The surface covered by the binder lay on chorismate lyase from Glaucocystis, where a strand near the N terminus runs among several loops and the C-terminal tail. The binder was a 72-residue helical miniprotein. No experimental measurements were used, and all structures and binding effects are computational predictions.

Target sequence: MNKKIKIWQGGNNLIHRGIPDYLLTTNSQILLLNDGSLTRYLQIFTHSKIEIQVIQISEVKETCSRIPMLVKKLLPHPYIKREICLCEKNGVRLIHATSWWTYSNQGSSCSFLPIWANLNRSRLNVYKDLQNIYLFNDNYLEEMFKQKGPFWGRDYLFWAENKPLTFISESFSPSLISNCVF

Starting binder: MKYYGREFKDAEDYRRFARELAASGNLKKMIEFLVDSLKGGNQELYQYALDVNGADPEVARKLIREIVRRVR

Folding the sequences together gives this model.
Amino acid sequence: MNKKIKIWQGGNNLIHRGIPDYLLTTNSQILLLNDGSLTRYLQIFTHSKIEIQVIQISEVKETCSRIPMLVKKLLPHPYIKREICLCEKNGVRLIHATSWWTYSNQGSSCSFLPIWANLNRSRLNVYKDLQNIYLFNDNYLEEMFKQKGPFWGRDYLFWAENKPLTFISESFSPSLISNCVF
Amino acid sequence: MKYYGREFKDAEDYRRFARELAASGNLKKMIEFLVDSLKGGNQELYQYALDVNGADPEVARKLIREIVRRVR
């Protein structure tokens, strides 16, 4: 059972000051630290339409031992966990993402679209609240990306009207990130 | 708690040793301690030790490079 082994991590304080230049280039920091549309940034970086590949969607019982602490703290049960990749048109995986939100009996569990796709319909002010940025090893991601680690990742919450909607953990393909030390 | 072949009484004992290690300037020992600490699984203590020993950007660069290499 693989737990993320974080070689380096930074929290909220770092988000305002940036990641040390000895770790990441400016362009990579912009990609990793942005609070905007990751899909739009990826389209710019790759010159490709970005497609969603759904790996798994499942309901998670509150007794499951692998629920992130912020999910337990901020979101009412029951939980839906969605695992996806953001891919180039040719199938190359760029981002691996795990999302968590509260399941509604009204069928909201089937949302496969990025959260930005619902903005105009809901007219809600939604923002990303970056919680954590980290560098880590993960054997599962090495298989998913078909690339050796370590990987850069981030955790964030989507908020609307002072209510947490979704917790997201995203990991970036090494092909997107220019490390300065390795 | 046990790291680098040492038994630490508590978290503050660990942090004190990490500060002493930083003061020593012994890069080899820093790398060995950090790698063992990371494998021990307490991320908060590991991160503290990394921050203290890597206050100098040039030292930090060397530490992170070696940790990445050794904990693949």

Binder helix 3 lay along target residues K6 to Q9, with helix 2 beside target I5 and I7. Helix 4 reached target Y22, L23, P150 and the tail. Each candidate was built from the current lead, initially this starting design, and compared with it.

The first candidate changed Q to M at position 47, in helix 3. The glutamine had rested against target Q9 and hydrogen-bonded to its backbone. The variant was predicted to engage the target more strongly, and became the lead. Methionine gave up the hydrogen bond and settled against target W8. In this setting, a flexible nonpolar chain on the tryptophan probably repaid the loss.

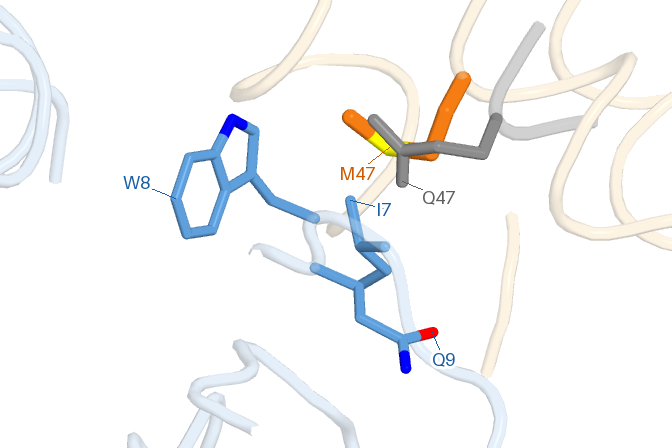
Q to M at position 47 beside target I7, W8 and Q9, with the old side chain gray, the new one orange and the target blue. The close-ups each come from a single predicted structure, whose polar contacts are dashed; the text follows the consensus of the predictions, so the two can differ.

Next came V to L at position 68, in helix 4, with R to D at position 72, the binder's C terminus. The valine had sat among target I7, P150 and F182, and the arginine had formed a salt bridge with target E142. The variant behaved in the model as a compromised binder and was dropped. Leucine kept the valine's partners, while aspartate found no lasting contact. Placing an acid near E142 may have hurt, but the bulkier leucine could also have contributed.

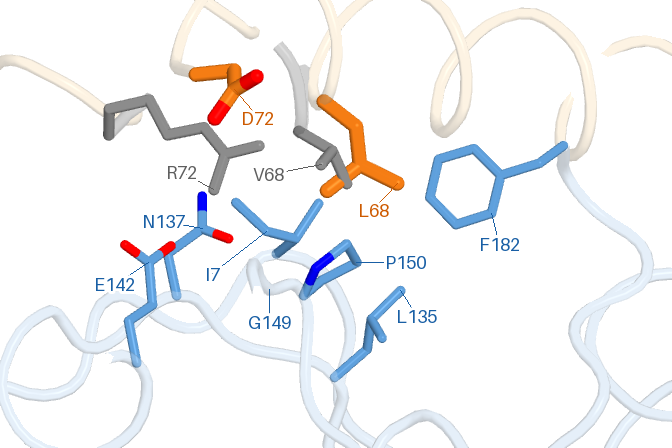
V to L at position 68 and R to D at position 72, with target I7, E142, P150 and F182.

Another candidate combined R to M at position 65 with V to R at position 68. Binder R65, in helix 4, had hydrogen-bonded to the backbone of target V181, while V68 occupied its nonpolar patch. The computed verdict was severe impairment, and the lead stood. The binder could not be placed reliably on the target. Losing a hydrogen-bond donor while bringing charge into a hydrophobic site was a plausible cause.

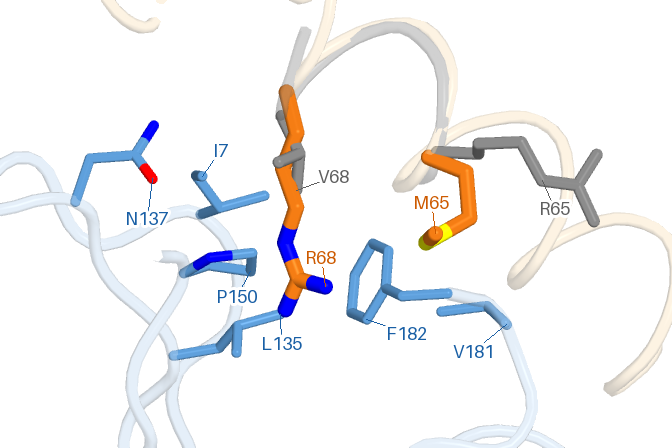
R to M at position 65 and V to R at position 68, overlaid on the lead's pose near target I7, P150, V181 and F182.

L to Y at position 38 was then paired with G to S at position 54. The helix 2 leucine had touched target I5 and I7, and the loop glycine had only grazed target Y22. This variant was predicted to bind more strongly than the current lead, and both replacements were carried forward. Tyrosine kept both isoleucine contacts and added hydrogen bonds to target N137 and the I5 backbone, whereas serine made no persistent contact. A ring offering both nonpolar surface and a hydroxyl seemed the likelier contributor, though this pair alone could not show it.

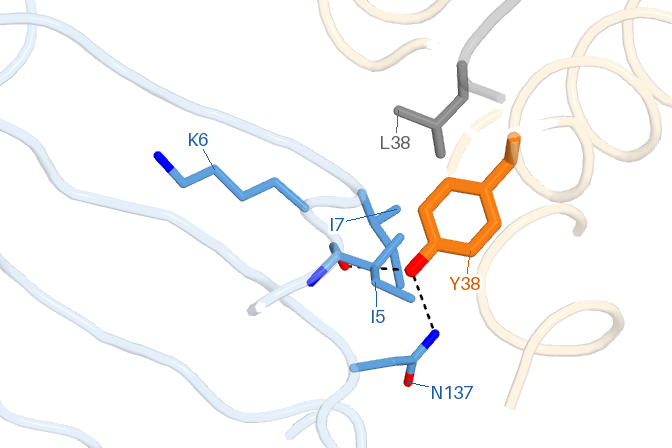
L to Y at position 38, with target I5, K6, I7 and N137.

In helix 4, P to E at position 57 accompanied R to L at position 61. The proline had been marginally in touch with target Y22. The arginine had lain against target Y22 and F182 and hydrogen-bonded to the F182 backbone. The variant was modelled as a poorer binder and set aside. Both new residues touched Y22, and leucine also reached target C180, but the arginine's links to F182 disappeared, as did binder V71's contacts with target I7 and N137. The tail may have been better served by a long, positively charged side chain.

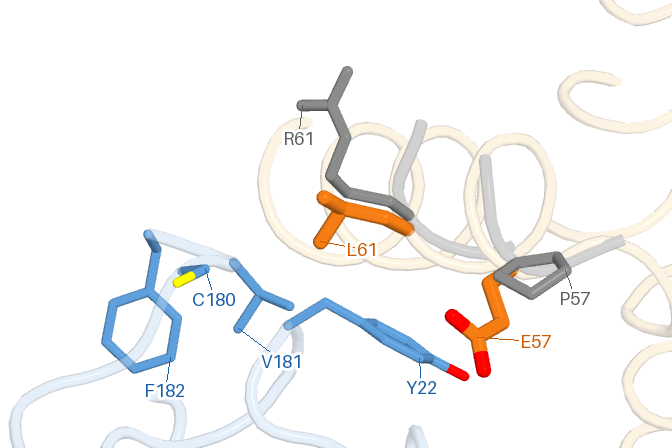
P to E at position 57 and R to L at position 61, with target Y22, C180, V181 and F182.

R to Q at position 72 was tried alone. In the current lead, this arginine hydrogen-bonded to the backbone of target G149. The predicted verdict was essentially no change, so arginine stayed. Glutamine merely skimmed target G149 and P150, suggesting that neither the hydrogen bond nor the positive charge mattered much at this chain end.

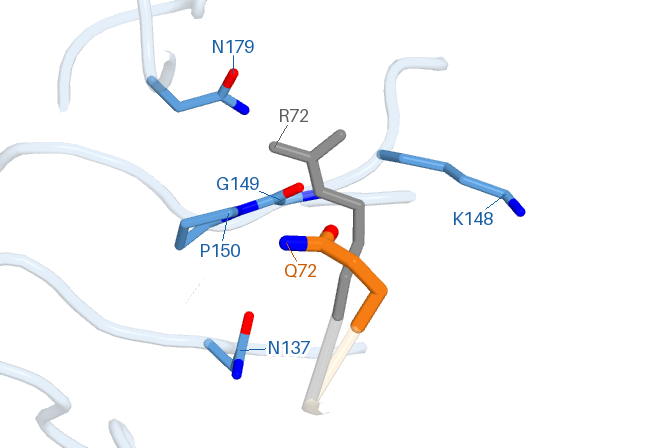
R to Q at position 72, with target K148, G149 and P150.

Y to L at position 38 followed, removing the tyrosine that had covered target I5 and I7 and bonded to I5 and N137. The variant was computed to engage the target less strongly, and tyrosine was retained. Leucine touched only I5, and binder R61 lost its hold on target F182. Because S54 remained, this comparison isolated a benefit of the tyrosine, probably from its reach and hydroxyl.

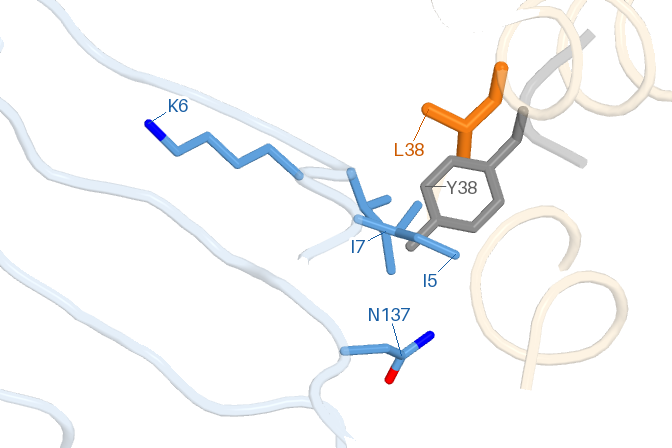
Y to L at position 38, with target I5, K6, I7 and N137.

The same Y to L at position 38 was next combined with M to Q at position 47. Alongside the tyrosine's contacts, the methionine had spanned target K6, W8 and Q9. The variant behaved computationally as a badly compromised binder and was discarded. Leucine touched target I5 and I7 without hydrogen bonds, and glutamine returned to target Q9 and its backbone. The drop exceeded that for leucine alone, suggesting that methionine helped when position 38 was leucine.

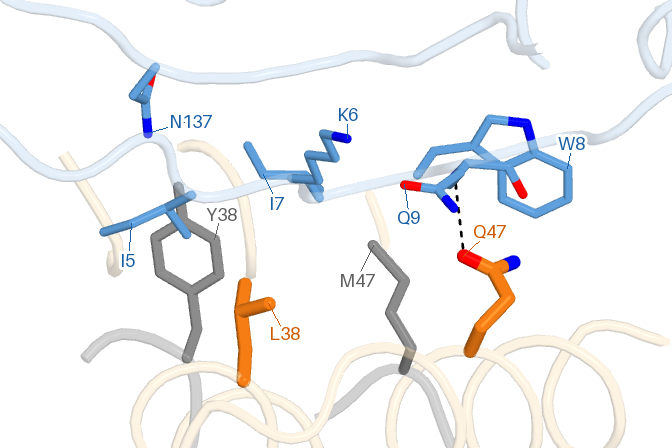
Y to L at position 38 and M to Q at position 47, with target I5, I7, W8, Q9 and N137.

M to Q at position 47 was also tried with A to G at position 60. The methionine had covered target K6, W8 and Q9, while the helix 4 alanine had scarcely met target Y22. The predicted verdict was improvement, and the new lead carried Y38, Q47, S54 and G60. Glutamine regained its hydrogen bond to the Q9 backbone, and glycine remained at the fringe of Y22. Binder Q43 gained contact with target Q9, and binder Y46 with target I5, although Y38 lost its bond to N137. Helix 3 may have seated better along the strand, but neither replacement could be credited separately.

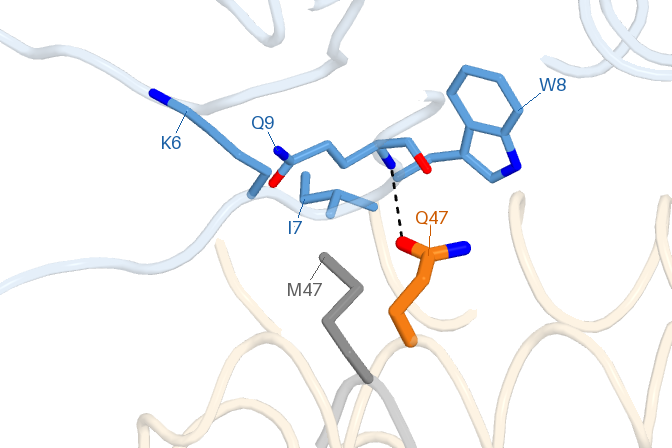
M to Q at position 47, with target K6, I7, W8 and Q9.

V to H at position 71 altered the binder's terminal loop, where valine had touched target I7 and hydrogen-bonded through its own backbone to target N137. The variant was expected to bind less strongly than the current lead and was not kept. The backbone bond survived, but the I7 contact did not. The more polar histidine was presumably a poorer neighbour for isoleucine.

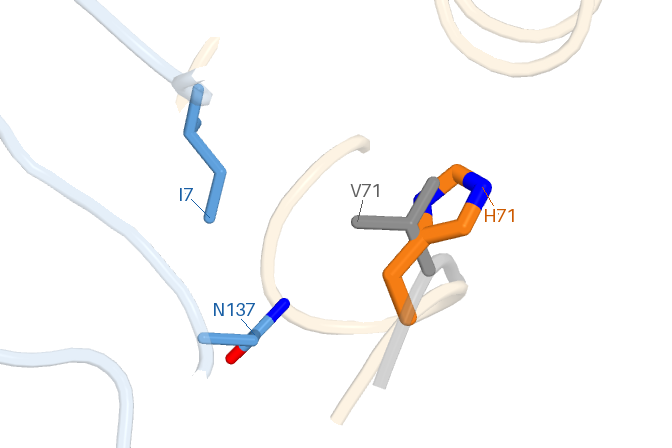
V to H at position 71, with target I7 and N137.

Y to L at position 38 was revisited in this lead, where tyrosine lay against target I5 and I7 and bonded to the I5 backbone. The variant was modelled as a much weaker binder, so tyrosine stayed. Leucine kept both nonpolar contacts but lost the hydrogen bond. Binder Q43 and Y46 also lost touch with I5, suggesting that Y38 helped hold its neighbours against the target.

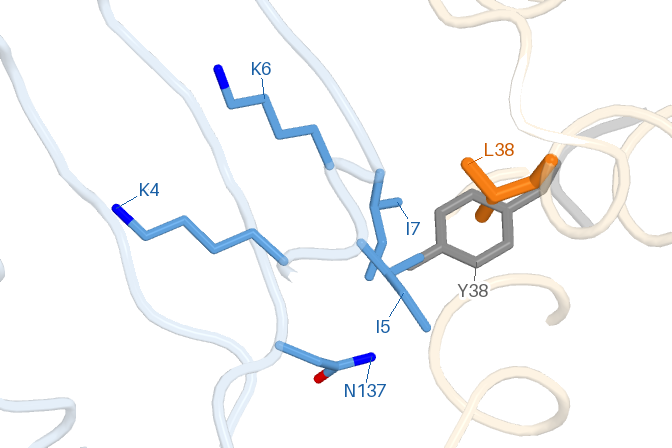
Y to L at position 38, with target K4, I5, I7 and N137.

Q to D at position 43 came with V to R at position 68. The helix 3 glutamine had contacted target I5, K6 and Q9 and hydrogen-bonded to the K6 backbone. The valine had adjoined target I7, P150 and F182. The computed verdict was a large impairment, leaving the lead unchanged. Aspartate, shorter and without an amide donor, retained only I5. Arginine kept I7 and P150, reached target L135 and bonded to the target N179 backbone, but lost F182. Either replacement could have been responsible.

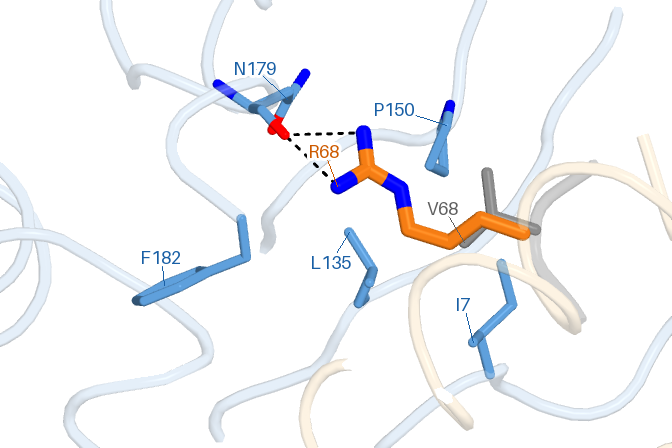
V to R at position 68, with target I7, L135, P150, N179 and F182.

Y to F at position 46 was paired with I to R at position 67. The helix 3 tyrosine had lain on target I5 and I7 and hydrogen-bonded to the I7 backbone, while the helix 4 isoleucine had only brushed I7. The variant was predicted to engage the target far less strongly and was dropped. No dependable bound arrangement emerged. The missing hydroxyl, the new charge near I7, or both might have explained this.

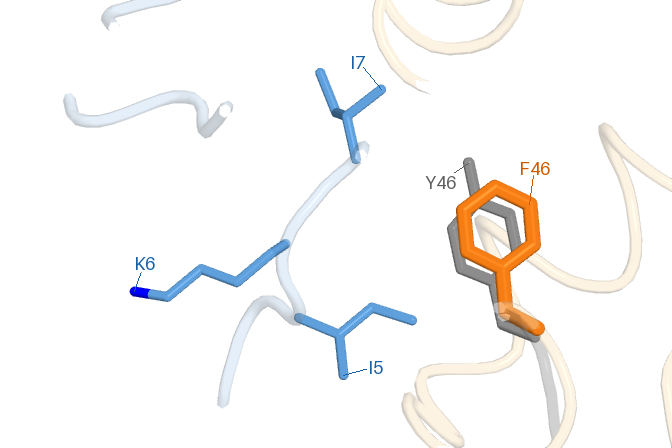
Y to F at position 46, overlaid on the lead's pose beside target I5, K6 and I7.

Y to K at position 46 changed only that tyrosine, with its I5 and I7 contacts and its bond to the target backbone. The variant behaved in the prediction as a severely compromised binder, and the lead held. Its placement on the target was uncertain. Lysine probably could not substitute for a rigid ring that both covered the isoleucines and positioned a hydroxyl, and nearby target lysines may have repelled it.

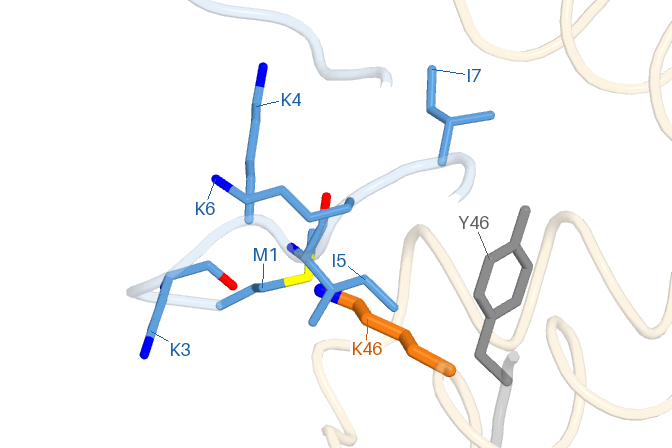
Y to K at position 46, overlaid on the lead's pose near target K4, I5, K6 and I7.

L to F at position 50 was combined with I to Y at position 64. The helix 3 leucine had touched target W8, and the helix 4 isoleucine had touched target L23 and V181. The predicted verdict was impairment, and neither replacement was kept. Phenylalanine added target Y22, while tyrosine traded V181 for target L135 and a bond to the target N179 backbone. Binder V68, however, lost I7 and F182, so the larger rings may have displaced existing packing.

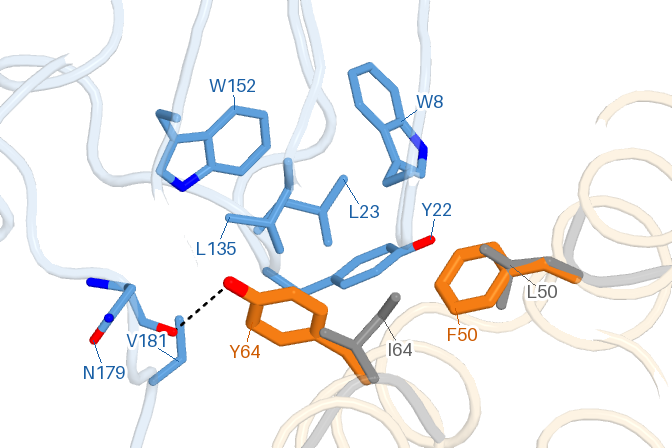
L to F at position 50 and I to Y at position 64, with target W8, Y22, L23, L135, N179 and V181.

The best design overall differed from the start by L to Y at position 38, G to S at position 54 and A to G at position 60. It was predicted to bind far better than the start, with a confidently modelled interface.

Final binder: MKYYGREFKDAEDYRRFARELAASGNLKKMIEFLVDSYKGGNQELYQYALDVNSADPEVGRKLIREIVRRVR

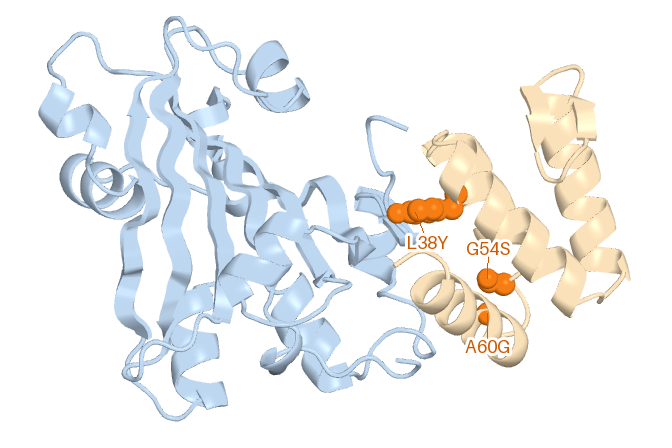
The final complex, with the target pale blue, the binder pale orange and side chains differing from the start as orange spheres.

The predictions favored a binder that hydrogen-bonded to the target's backbone from I5 to Q9 while covering its nonpolar side chains. The clearest preferences were tyrosines at binder positions 38 and 46, bonding to target I5 and I7. Glutamines at binder positions 43 and 47 served target K6 and Q9, although methionine at 47 was favored when position 38 was leucine.

Around this strand, the preferred design kept aliphatic residues: binder L50 on target W8, I64 on target L23 and V181, V68 among target I7, P150 and F182, and V71 on target I7. Binder R61 spanned target Y22 and the tail, while position 72 accepted arginine or glutamine.

The predictions argued directly against leucine at binder position 38, lysine at 46 and histidine at 71. From paired replacements only, they also cautioned against arginine at 67 or 68, phenylalanine at 46, acids at 43, 57 or 72, removing the arginines at 61 or 65, and larger side chains at 50, 64 or 68.